# Substitutions in a minibinder against a mycothiol-dependent maleylpyruvate isomerase metal-binding domain-containing protein

Target sequence: MAMTGTSPLAPPDVEEVRRDARAALDAVTTAARSLDDTDLAGPSALPGWSRSHVLAHVTAIGEAMARQAERAARGELVEVYDGGAVGREAGIQTGARRTVAEHAAALESLAERLDAAWPAPGSTGWDAPVTYRDGTVADALVAWWREARIHAVDLDAGIGLDTWPRLLGLHLLDFLGVRLTDDVVVEVAEEPARLRVGPGGLRLAAEPGASPHAETPVGSDPGFDAHDGVVVRGRLTDVAAWLAGRTPDAEPDTFRAGEPAPLPEIGPWPSPYSPPR

Starting binder: MPLTLDELVRLLAERSGLSEEDVRRVWREFQEYRRRRPKSEEADREDIDAFFWMIAKARRRRGLSGAPGLMTEDQYEFLFERVYDVMLRELR

Predicted complex (target, then binder):
């Protein structure tokens, strides 16, 4: 039955996110098994990290999020990582020395742990607080989902941007919008509505030629000066990849006041000290 | 173990794609910025975020695009902690 599509502003459905995160982890595990030790030592798409570093990171962040969910189920708030950022970096360097077989085993163990750690569908357990970004277990799932999907591509082992579902693309526009100094209008084929992305996250944009103030005096030109923003046009996955600091498959077309322009520069990753919205 | 300033500069250059000279220039700009800032834990964290925006602006001035050196939450948090540690020792 044809239904109107889910609003681009609707929060992600937890069960859909859970399934997609598992699919991402399964893809990473399969890709890891396809590598040999020379491949592992080779570069990933992340500057300065080998494929083995990427796999070690995926395992580490997955275990951290599983721990958040497990402890939240017991009413406990715990640090995201033992030893803080220094301990995490050391753990990534240690994990980067794993063989293919050791990585595959760690990822398989992680998948089982995460499946056991997540609350049952519809449980109030999804609302339980965690330390991660002062959020809930649902926020930990969403964070794991971002990491799994993004780093699957970063692995540079045959997993492409085409694996990113619409739900993830929209979430990334919302989550990563803070990397922009000013709002941009985003036009993607996947969404009939024009989107606005910026420091306040993802919102709907006004229709072209429509004034949010409703009136333009006769004889005036409300043109591009009245809407002096940037328009980014492309596939949803390419726009999301750009905001994530990754190379799009096809660079989005960008316009300022209707004229071709370069993509805006993006700032740092969203601060870990800012709660998710 | 804590990084020296020289080690931090090298790390930031590797992760940002900027030269060490450019990173040092941003660090000096950050020193000046910090001079007028309150010295509280909350302000210190805000200042580190501002530092990474200065890095992003420096990348823009060099025409760098597509592959920023700050690509994951883990990398940002790690670099954040390193900058924070050096800031507290060097820019009190």
């Amino acid at each position: 039955m044809a239904m109107t599509g889910t609003s681009p502003l609707a929060p992600p459905d937890v069960e859909e996110v859970r399934r997609d995160a598992r699919a991402a982890l399964d893809a990473v595990t399969t890709a890891a098994r396809s590598l040999d030790d020379t491949d592992l030592a080779g570069p990933s798409a992340l500057p300065g990290w080998s494929r083995s570093h990427v796999l070690a990171h995926v395992t580490a962040i997955g275990e951290a999020m599983a721990r958040q969910a497990e402890r939240a189920a017991r009413g406990e708030l715990v640090e995201v990582y033992d030893g803080g950022a220094v301990g995490r970096e050391a753990g990534i360097q240690t994990g980067a020395r794993r063989t293919v077989a050791e990585h595959a085993a760690a990822l398989e163990s992680l998948a089982e742990r995460l499946d056991a750690a997540w609350p049952a569908p519809g449980s109030t357990g999804w609302d339980a607080p965690v330390t991660y970004r002062d959020g809930t277990v649902a926020d930990a799932l969403v964070a794991w989902w971002r990491e799994a999907r993004i780093h699957a591509v970063d692995l540079d082992a045959g997993i492409g941007l085409d694996t990113w579902p619409r739900l993830l693309g929209l979430h990334l526009l919302d989550f990563l919008g803070v990397r922009l100094t000013d709002d941009v209008v985003v036009e993607v084929a996947e969404e009939p509505a024009r989107l606005r992305v910026g420091p306040g996250g993802l919102r709907l944009a006004a229709e072209p030629g429509a004034s949010p103030h409703a009136e333009t005096p006769v004889g005036s030109d409300p043109g591009f000066d009245a809407h002096d923003g940037v328009v980014v046009r492309g596939r949803l996955t390419d726009v999301a990849a750009w905001l994530a600091g990754r190379t799009p498959d096809a660079e989005p077309d960008t316009f300022r006041a209707g004229e071709p322009a370069p993509l805006p520069e993006i700032g740092p990753w969203p601060s870990p000290y800012s709660p998710p919205r | 173990m804590p990084l020296t300033l020289d080690e931090l500069v090298r790390l930031l250059a590797e992760r940002s794609g900027l030269s060490e000279e450019d990173v040092r220039r941003v660090w000096r700009e950050f020193q000046e910025y910090r001079r007028r800032r309150p010295k509280s834990e909350e302000a210190d964290r805000e200042d580190i975020d501002a530092f990474f925006w200065m890095i992003a602006k420096a990348r823009r001035r060099r025409g760098l695009s597509g592959a920023p050196g700050l690509m994951t939450e883990d990398q940002y948090e790690f670099l954040f902690e390193r900058v924070y540690d050096v800031m507290l020792r060097e820019l009190r």

All structures and binding outcomes here are computed, and none comes from a measurement.

## D49→Q

What does D49→Q do in the binder's third helix?

Result: It is predicted to stabilize the complex greatly. D49 hydrogen-bonds to target S271, whereas Q49 rests against that serine and bonds to the backbone of target W269. The longer, neutral amide probably reaches this loop better. This mutant becomes the template, the design on which further substitutions are made.

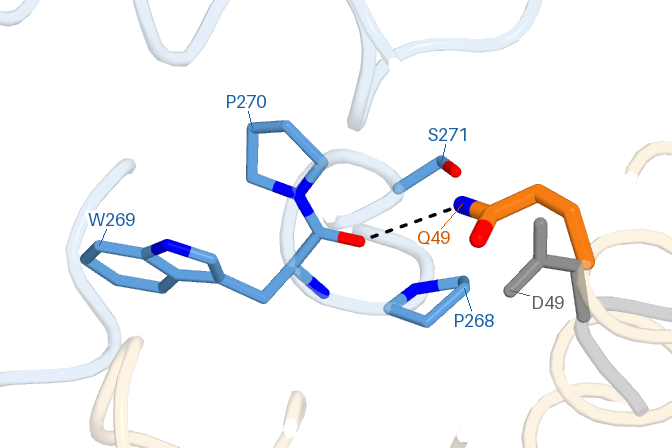
D49→Q beside target W269 and S271, with the old side chain gray, the new one orange and the target blue. Throughout, dashed lines are the polar contacts of just the one model drawn; the text counts only contacts that most of the models share.

## Q75→N

How does Q75→N, which shortens an amide in binder helix 4, compare?

Result: The modelled interaction gets much weaker. Q75 grazes target W49 and R88, while N75 grazes only R88, and binder E81 stops leaning on target Y273. These small changes hardly explain so large a drop.

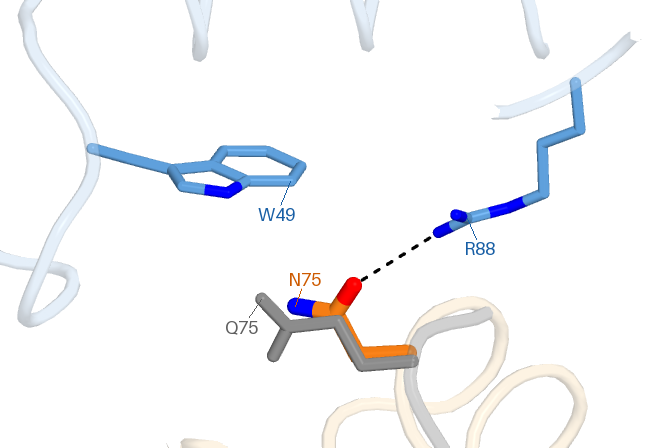
Q75→N near target W49 and R88.

## Y76→E

What follows from Y76→E, an acid replacing a ring in binder helix 4?

Result: The mutant is far inferior by the score. Y76 lies against target P268, W269, P270 and P272, but glutamate keeps only W269. Binder E81 also loses target Y273, although binder A67 gains target G245. The proline-rich surface seems to suit a broad ring.

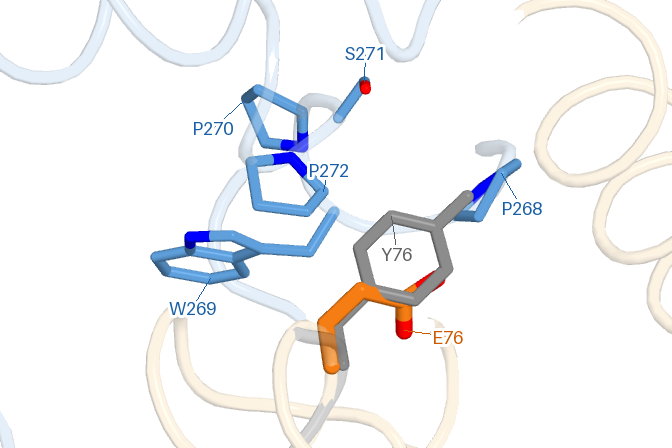
Y76→E at the target loop from P268 to P272.

## R45→I/F52→R

What happens with R45→I/F52→R, both in binder helix 3?

Result: Binding is far less likely, by the model. In the template, R45 touches target Y273 and F52 covers target P268. The mutant has no reliable placement, so its contacts are unknown and neither substitution can be singled out.

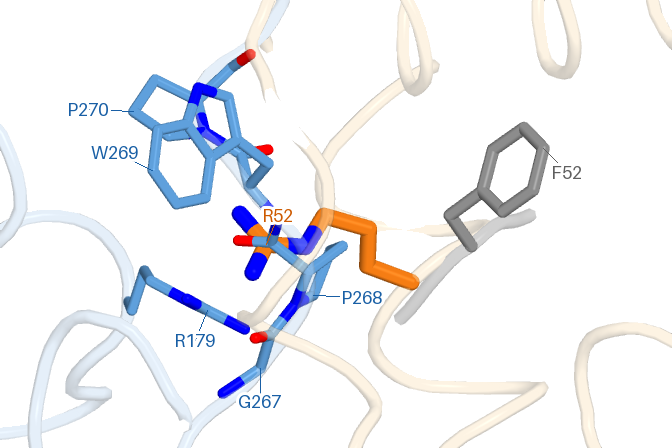
F52→R, overlaid on the template's pose, near target R179 and P268.

## Y76→N

How does the binder fare with a small amide, Y76→N?

Result: It is inferior by the score. Like glutamate, asparagine keeps target W269 and gives up the prolines, so the lost ring probably matters even without added charge. Binder E73 gains a backbone hydrogen bond with target E147, while E81 slips off target Y273.

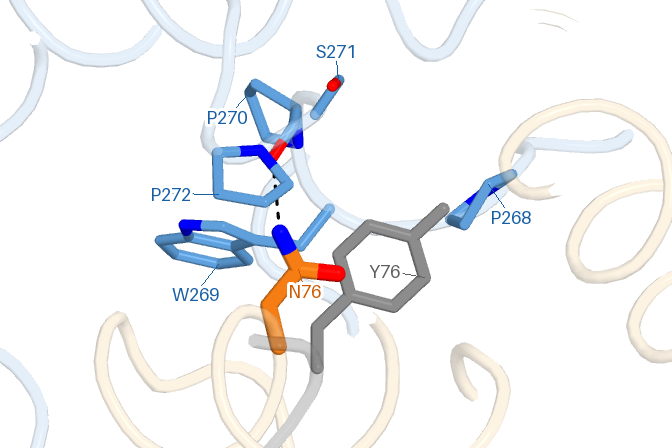
Y76→N beside target P268, W269 and P272.

## R45→Y

What does R45→Y do opposite the target's Y273?

Result: It is predicted to destabilize the complex greatly. Both side chains rest on Y273, so the contacts leave the loss unexplained. Arginine's charge or flexibility may matter.

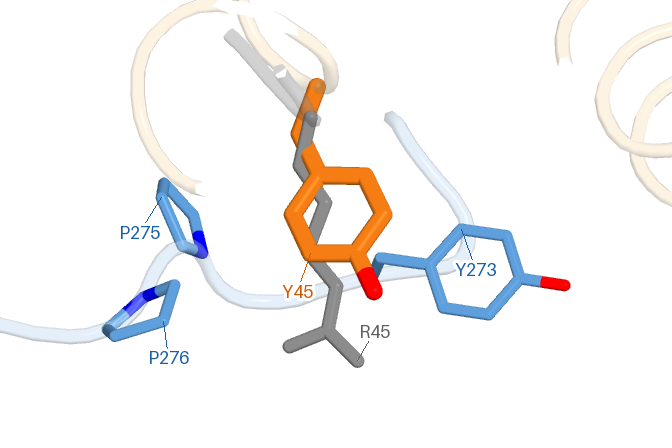
R45→Y near target Y273, P275 and P276.

## E73→A/F80→L

What is the effect of E73→A/F80→L in binder helix 4?

Result: The modelled interaction becomes far weaker. E73 normally hydrogen-bonds to target Y132 and forms salt bridges with R133 and R146, while F80 lies on target P272 and Y273. Alanine cannot make those polar links and leucine lacks the ring, but the mutant's pose is too uncertain to show which matters.

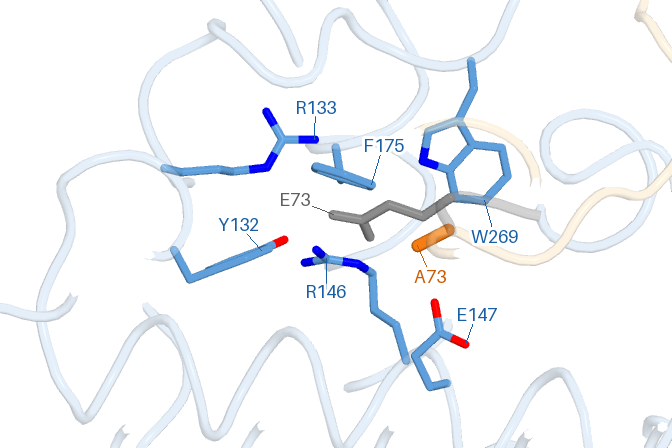
E73→A, overlaid on the template's pose, among target Y132, R133 and R146.

## Y76→H

How does a smaller ring, Y76→H, perform in the binder?

Result: The mutant is much less likely to bind, by the model. Histidine retains only target W269. Aromaticity alone appears insufficient, and covering the prolines may take tyrosine's larger, less polar ring.

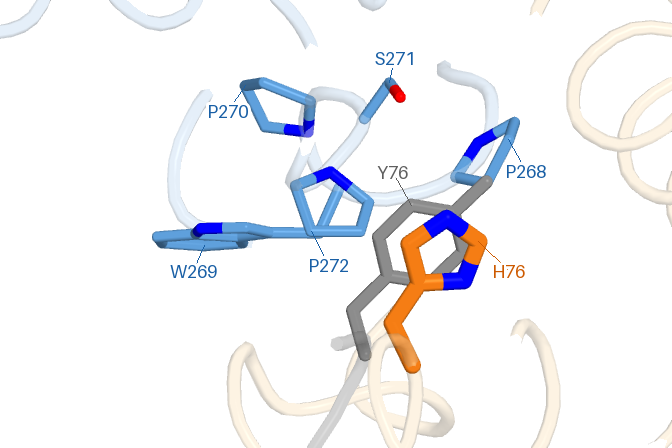
Y76→H beside target P268, W269, P270 and P272.

## R15→Y/E73→L

What comes of R15→Y/E73→L, in binder helices 1 and 4?

Result: The pair is predicted to destabilize the complex sharply. R15 brushes target P47, whereas Y15 has no lasting partner. L73 touches target E147 and W269 without glutamate's polar bonds, and the binder shifts position. Either substitution could contribute.

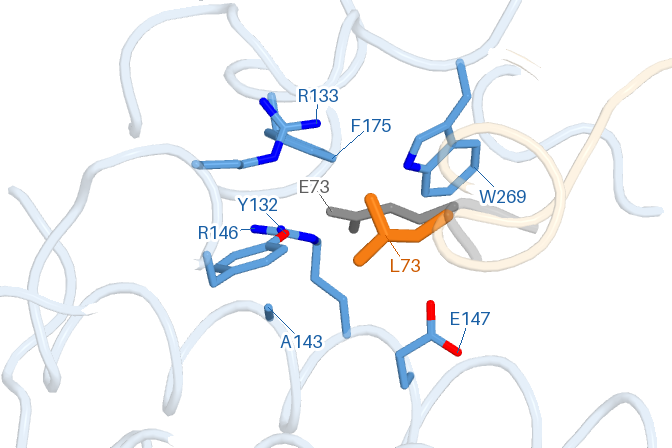
E73→L among target R133, R146, E147 and W269.

## Q75→K

What happens when Q75→K adds a positive charge to binder helix 4?

Result: By the score, the mutant is far inferior. Q75 only skims target W49 and R88, yet with lysine the model finds no dependable pose. Repulsion from R88 is one possible cause.

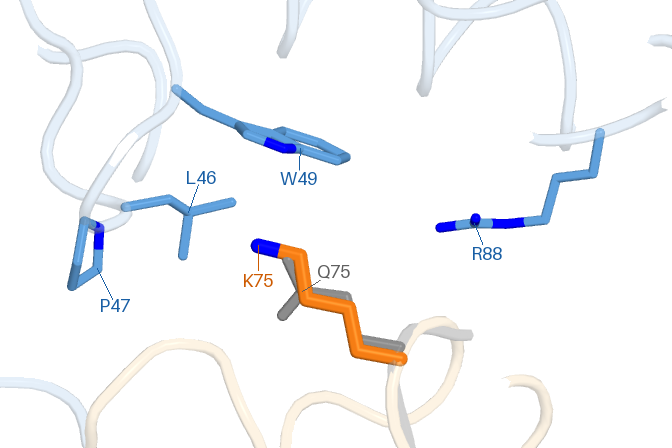
Q75→K, overlaid on the template's pose, near target W49 and R88.

## F52→I/Q75→A

How do the smaller side chains of F52→I/Q75→A affect the binder?

Result: The model makes binding much less likely. The ring that covers target P268 and the amide near target W49 and R88 are both gone. Docking is uncertain, and their effects cannot be separated.

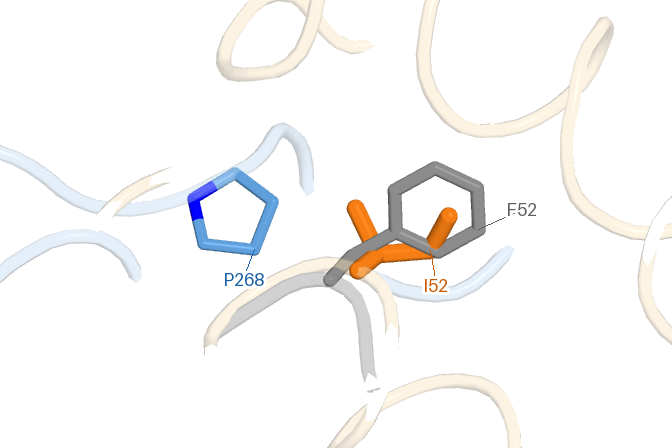
F52→I, overlaid on the template's pose, beside target P268.

## E73→F

What does the single binder substitution E73→F do?

Result: The modelled interaction gets weaker. Phenylalanine contacts target E147 and W269 but forfeits the bonds to Y132, R133 and R146. Binder M71 also loses its backbone bond with target R246, and E81 its contact with target Y273. An acid's polar links apparently outweigh any repulsion from E147.

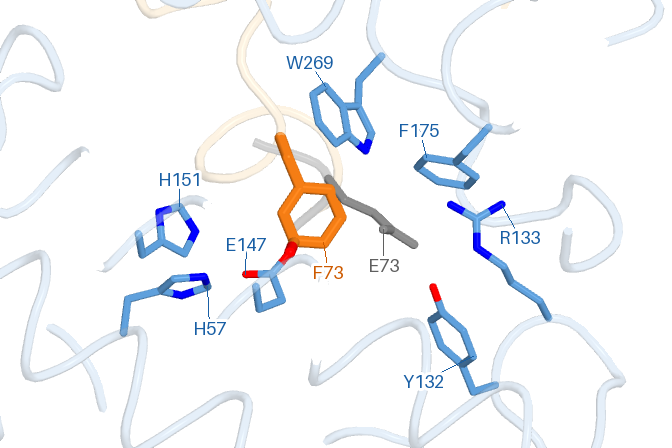
E73→F among target Y132, R133, E147 and W269.

## A67→S/M71→D

What follows from A67→S/M71→D in the binder loop before helix 4?

Result: The pair is predicted to stabilize the complex. D71 trades methionine's packing against target G245 and R246 for a salt bridge with R179, keeping the backbone bond to R246. S67 loses alanine's faint contacts. Binder L70 gains backbone hydrogen bonds with target R179 and W269, while binder D74 loses its bond to target Y81. The salt bridge plausibly helps, though neither substitution is tested alone. Both enter the template.

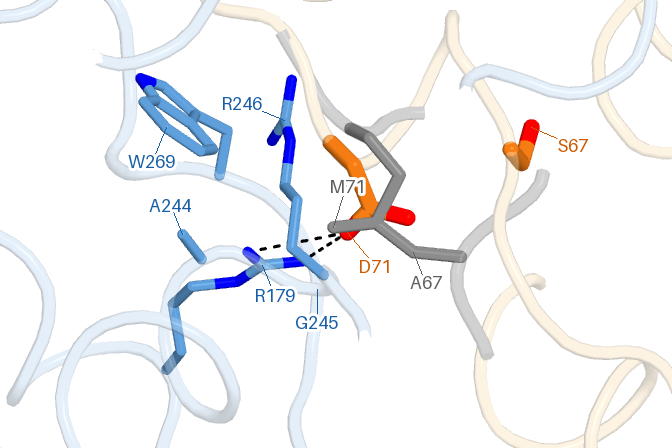
A67→S/M71→D near target R179, G245 and R246.

## D71→M/E73→A

What happens when D71→M/E73→A replaces these binder acids?

Result: The mutant is far inferior by the score. Its side chains cannot form the template's salt bridges with target R179 and R133, and no trustworthy pose emerges. Earlier templates dock with M71, which casts suspicion on A73 without isolating it.

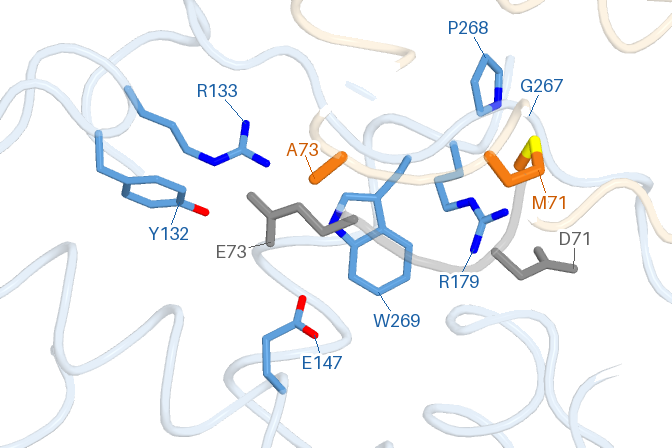
D71→M/E73→A near target Y132, R133 and R179.

## F78→V/F80→Y

How does F78→V/F80→Y in binder helix 4 compare?

Result: The modelled interaction stays about as strong. F78 grazes target R88 and E89, whereas V78 settles against A85 and R88. Y80 keeps target Y273 and adds P272, and binder A56 meets target G267. The added contacts bring no clear benefit, and the template is unchanged.

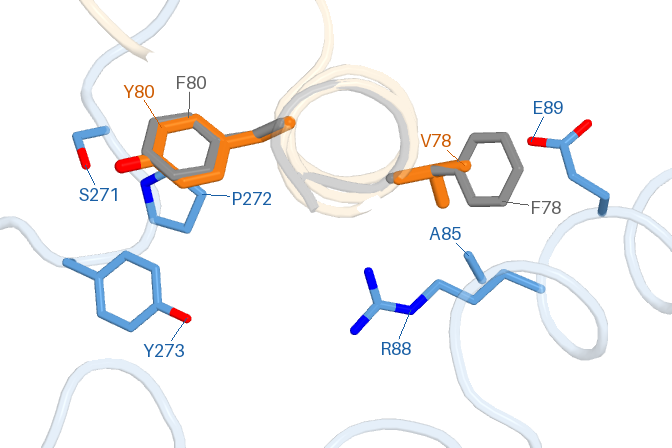
F78→V/F80→Y near target A85, R88, P272 and Y273.

## F78→L

What about F78→L alone in the binder?

Result: Predicted binding becomes far less likely. Leucine lies against target V86 and E89. Binder D74, Y76 and E77 gain contacts with target R88, S271 and Y273, respectively, while binder R45 loses Y273. That loss may matter, but the contacts offer no clear explanation.

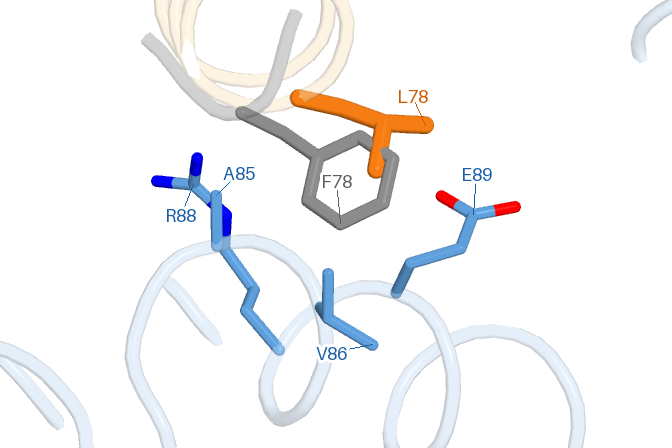
F78→L beside target A85, V86, R88 and E89.

## Q75→N/E81→Y

What does Q75→N/E81→Y do in binder helix 4?

Result: The mutant is superior by the score. N75 hydrogen-bonds to target R88, where Q75 only brushes W49. Binder Y81 lies against target P272 and Y273, whereas E81 scarcely reaches Y273. Binder M1 gains target A85 and V86, and binder P68 gains target L46, while L70 loses its backbone bonds and E73 its packing against target Y132. Q75→N alone does much worse on an earlier template, so the new ring may drive the gain, but the changed background prevents firm credit. Both substitutions are kept.

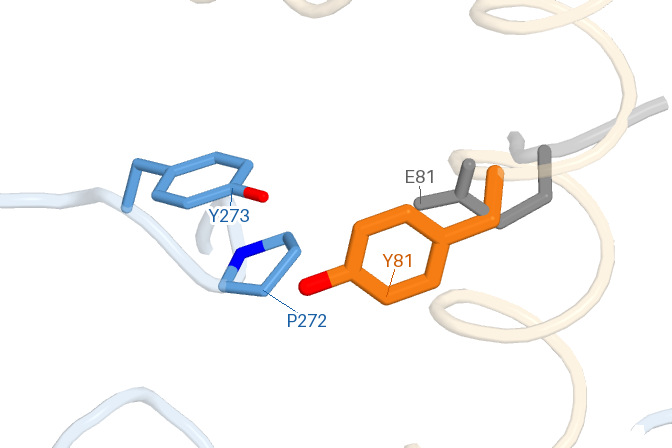
E81→Y beside target P272 and Y273.

## What the target wants

The best design carries D49→Q/A67→S/M71→D/Q75→N/E81→Y. It is far superior to the start by the score, and its predicted interface is confident.

Final binder: MPLTLDELVRLLAERSGLSEEDVRRVWREFQEYRRRRPKSEEADREDIQAFFWMIAKARRRRGLSGSPGLDTEDNYEFLFYRVYDVMLRELR

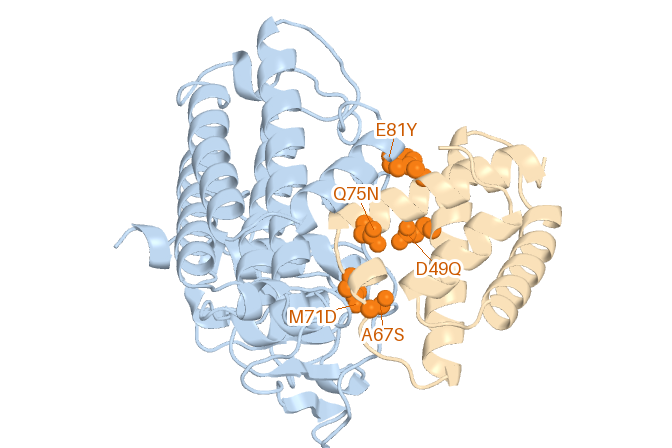
The final complex, with the target pale blue, the binder pale orange and the substituted side chains as orange spheres.

The predictions favor large rings along the target's proline-rich stretch from P268 to Y273. Binder F52, W53 and Y76 cover P268, and binder F80 and Y81 cover P272 and Y273. Beside them, the model prefers glutamine at binder position 49, reaching the target's W269 backbone, and arginine over tyrosine at 45.

The predictions also favor acids facing the target's arginines. Binder E73 pairs with R133 and R146, and D71 with R179. The untested D74 and E77 pair with R88 and R133.

By the model, the substitutions to avoid are smaller polar residues at binder position 76, nonpolar ones at 73, lysine at 75 and leucine at 78. Asparagine at 75 is supported only in the final combination, and a contact gained is no guarantee of stronger predicted binding.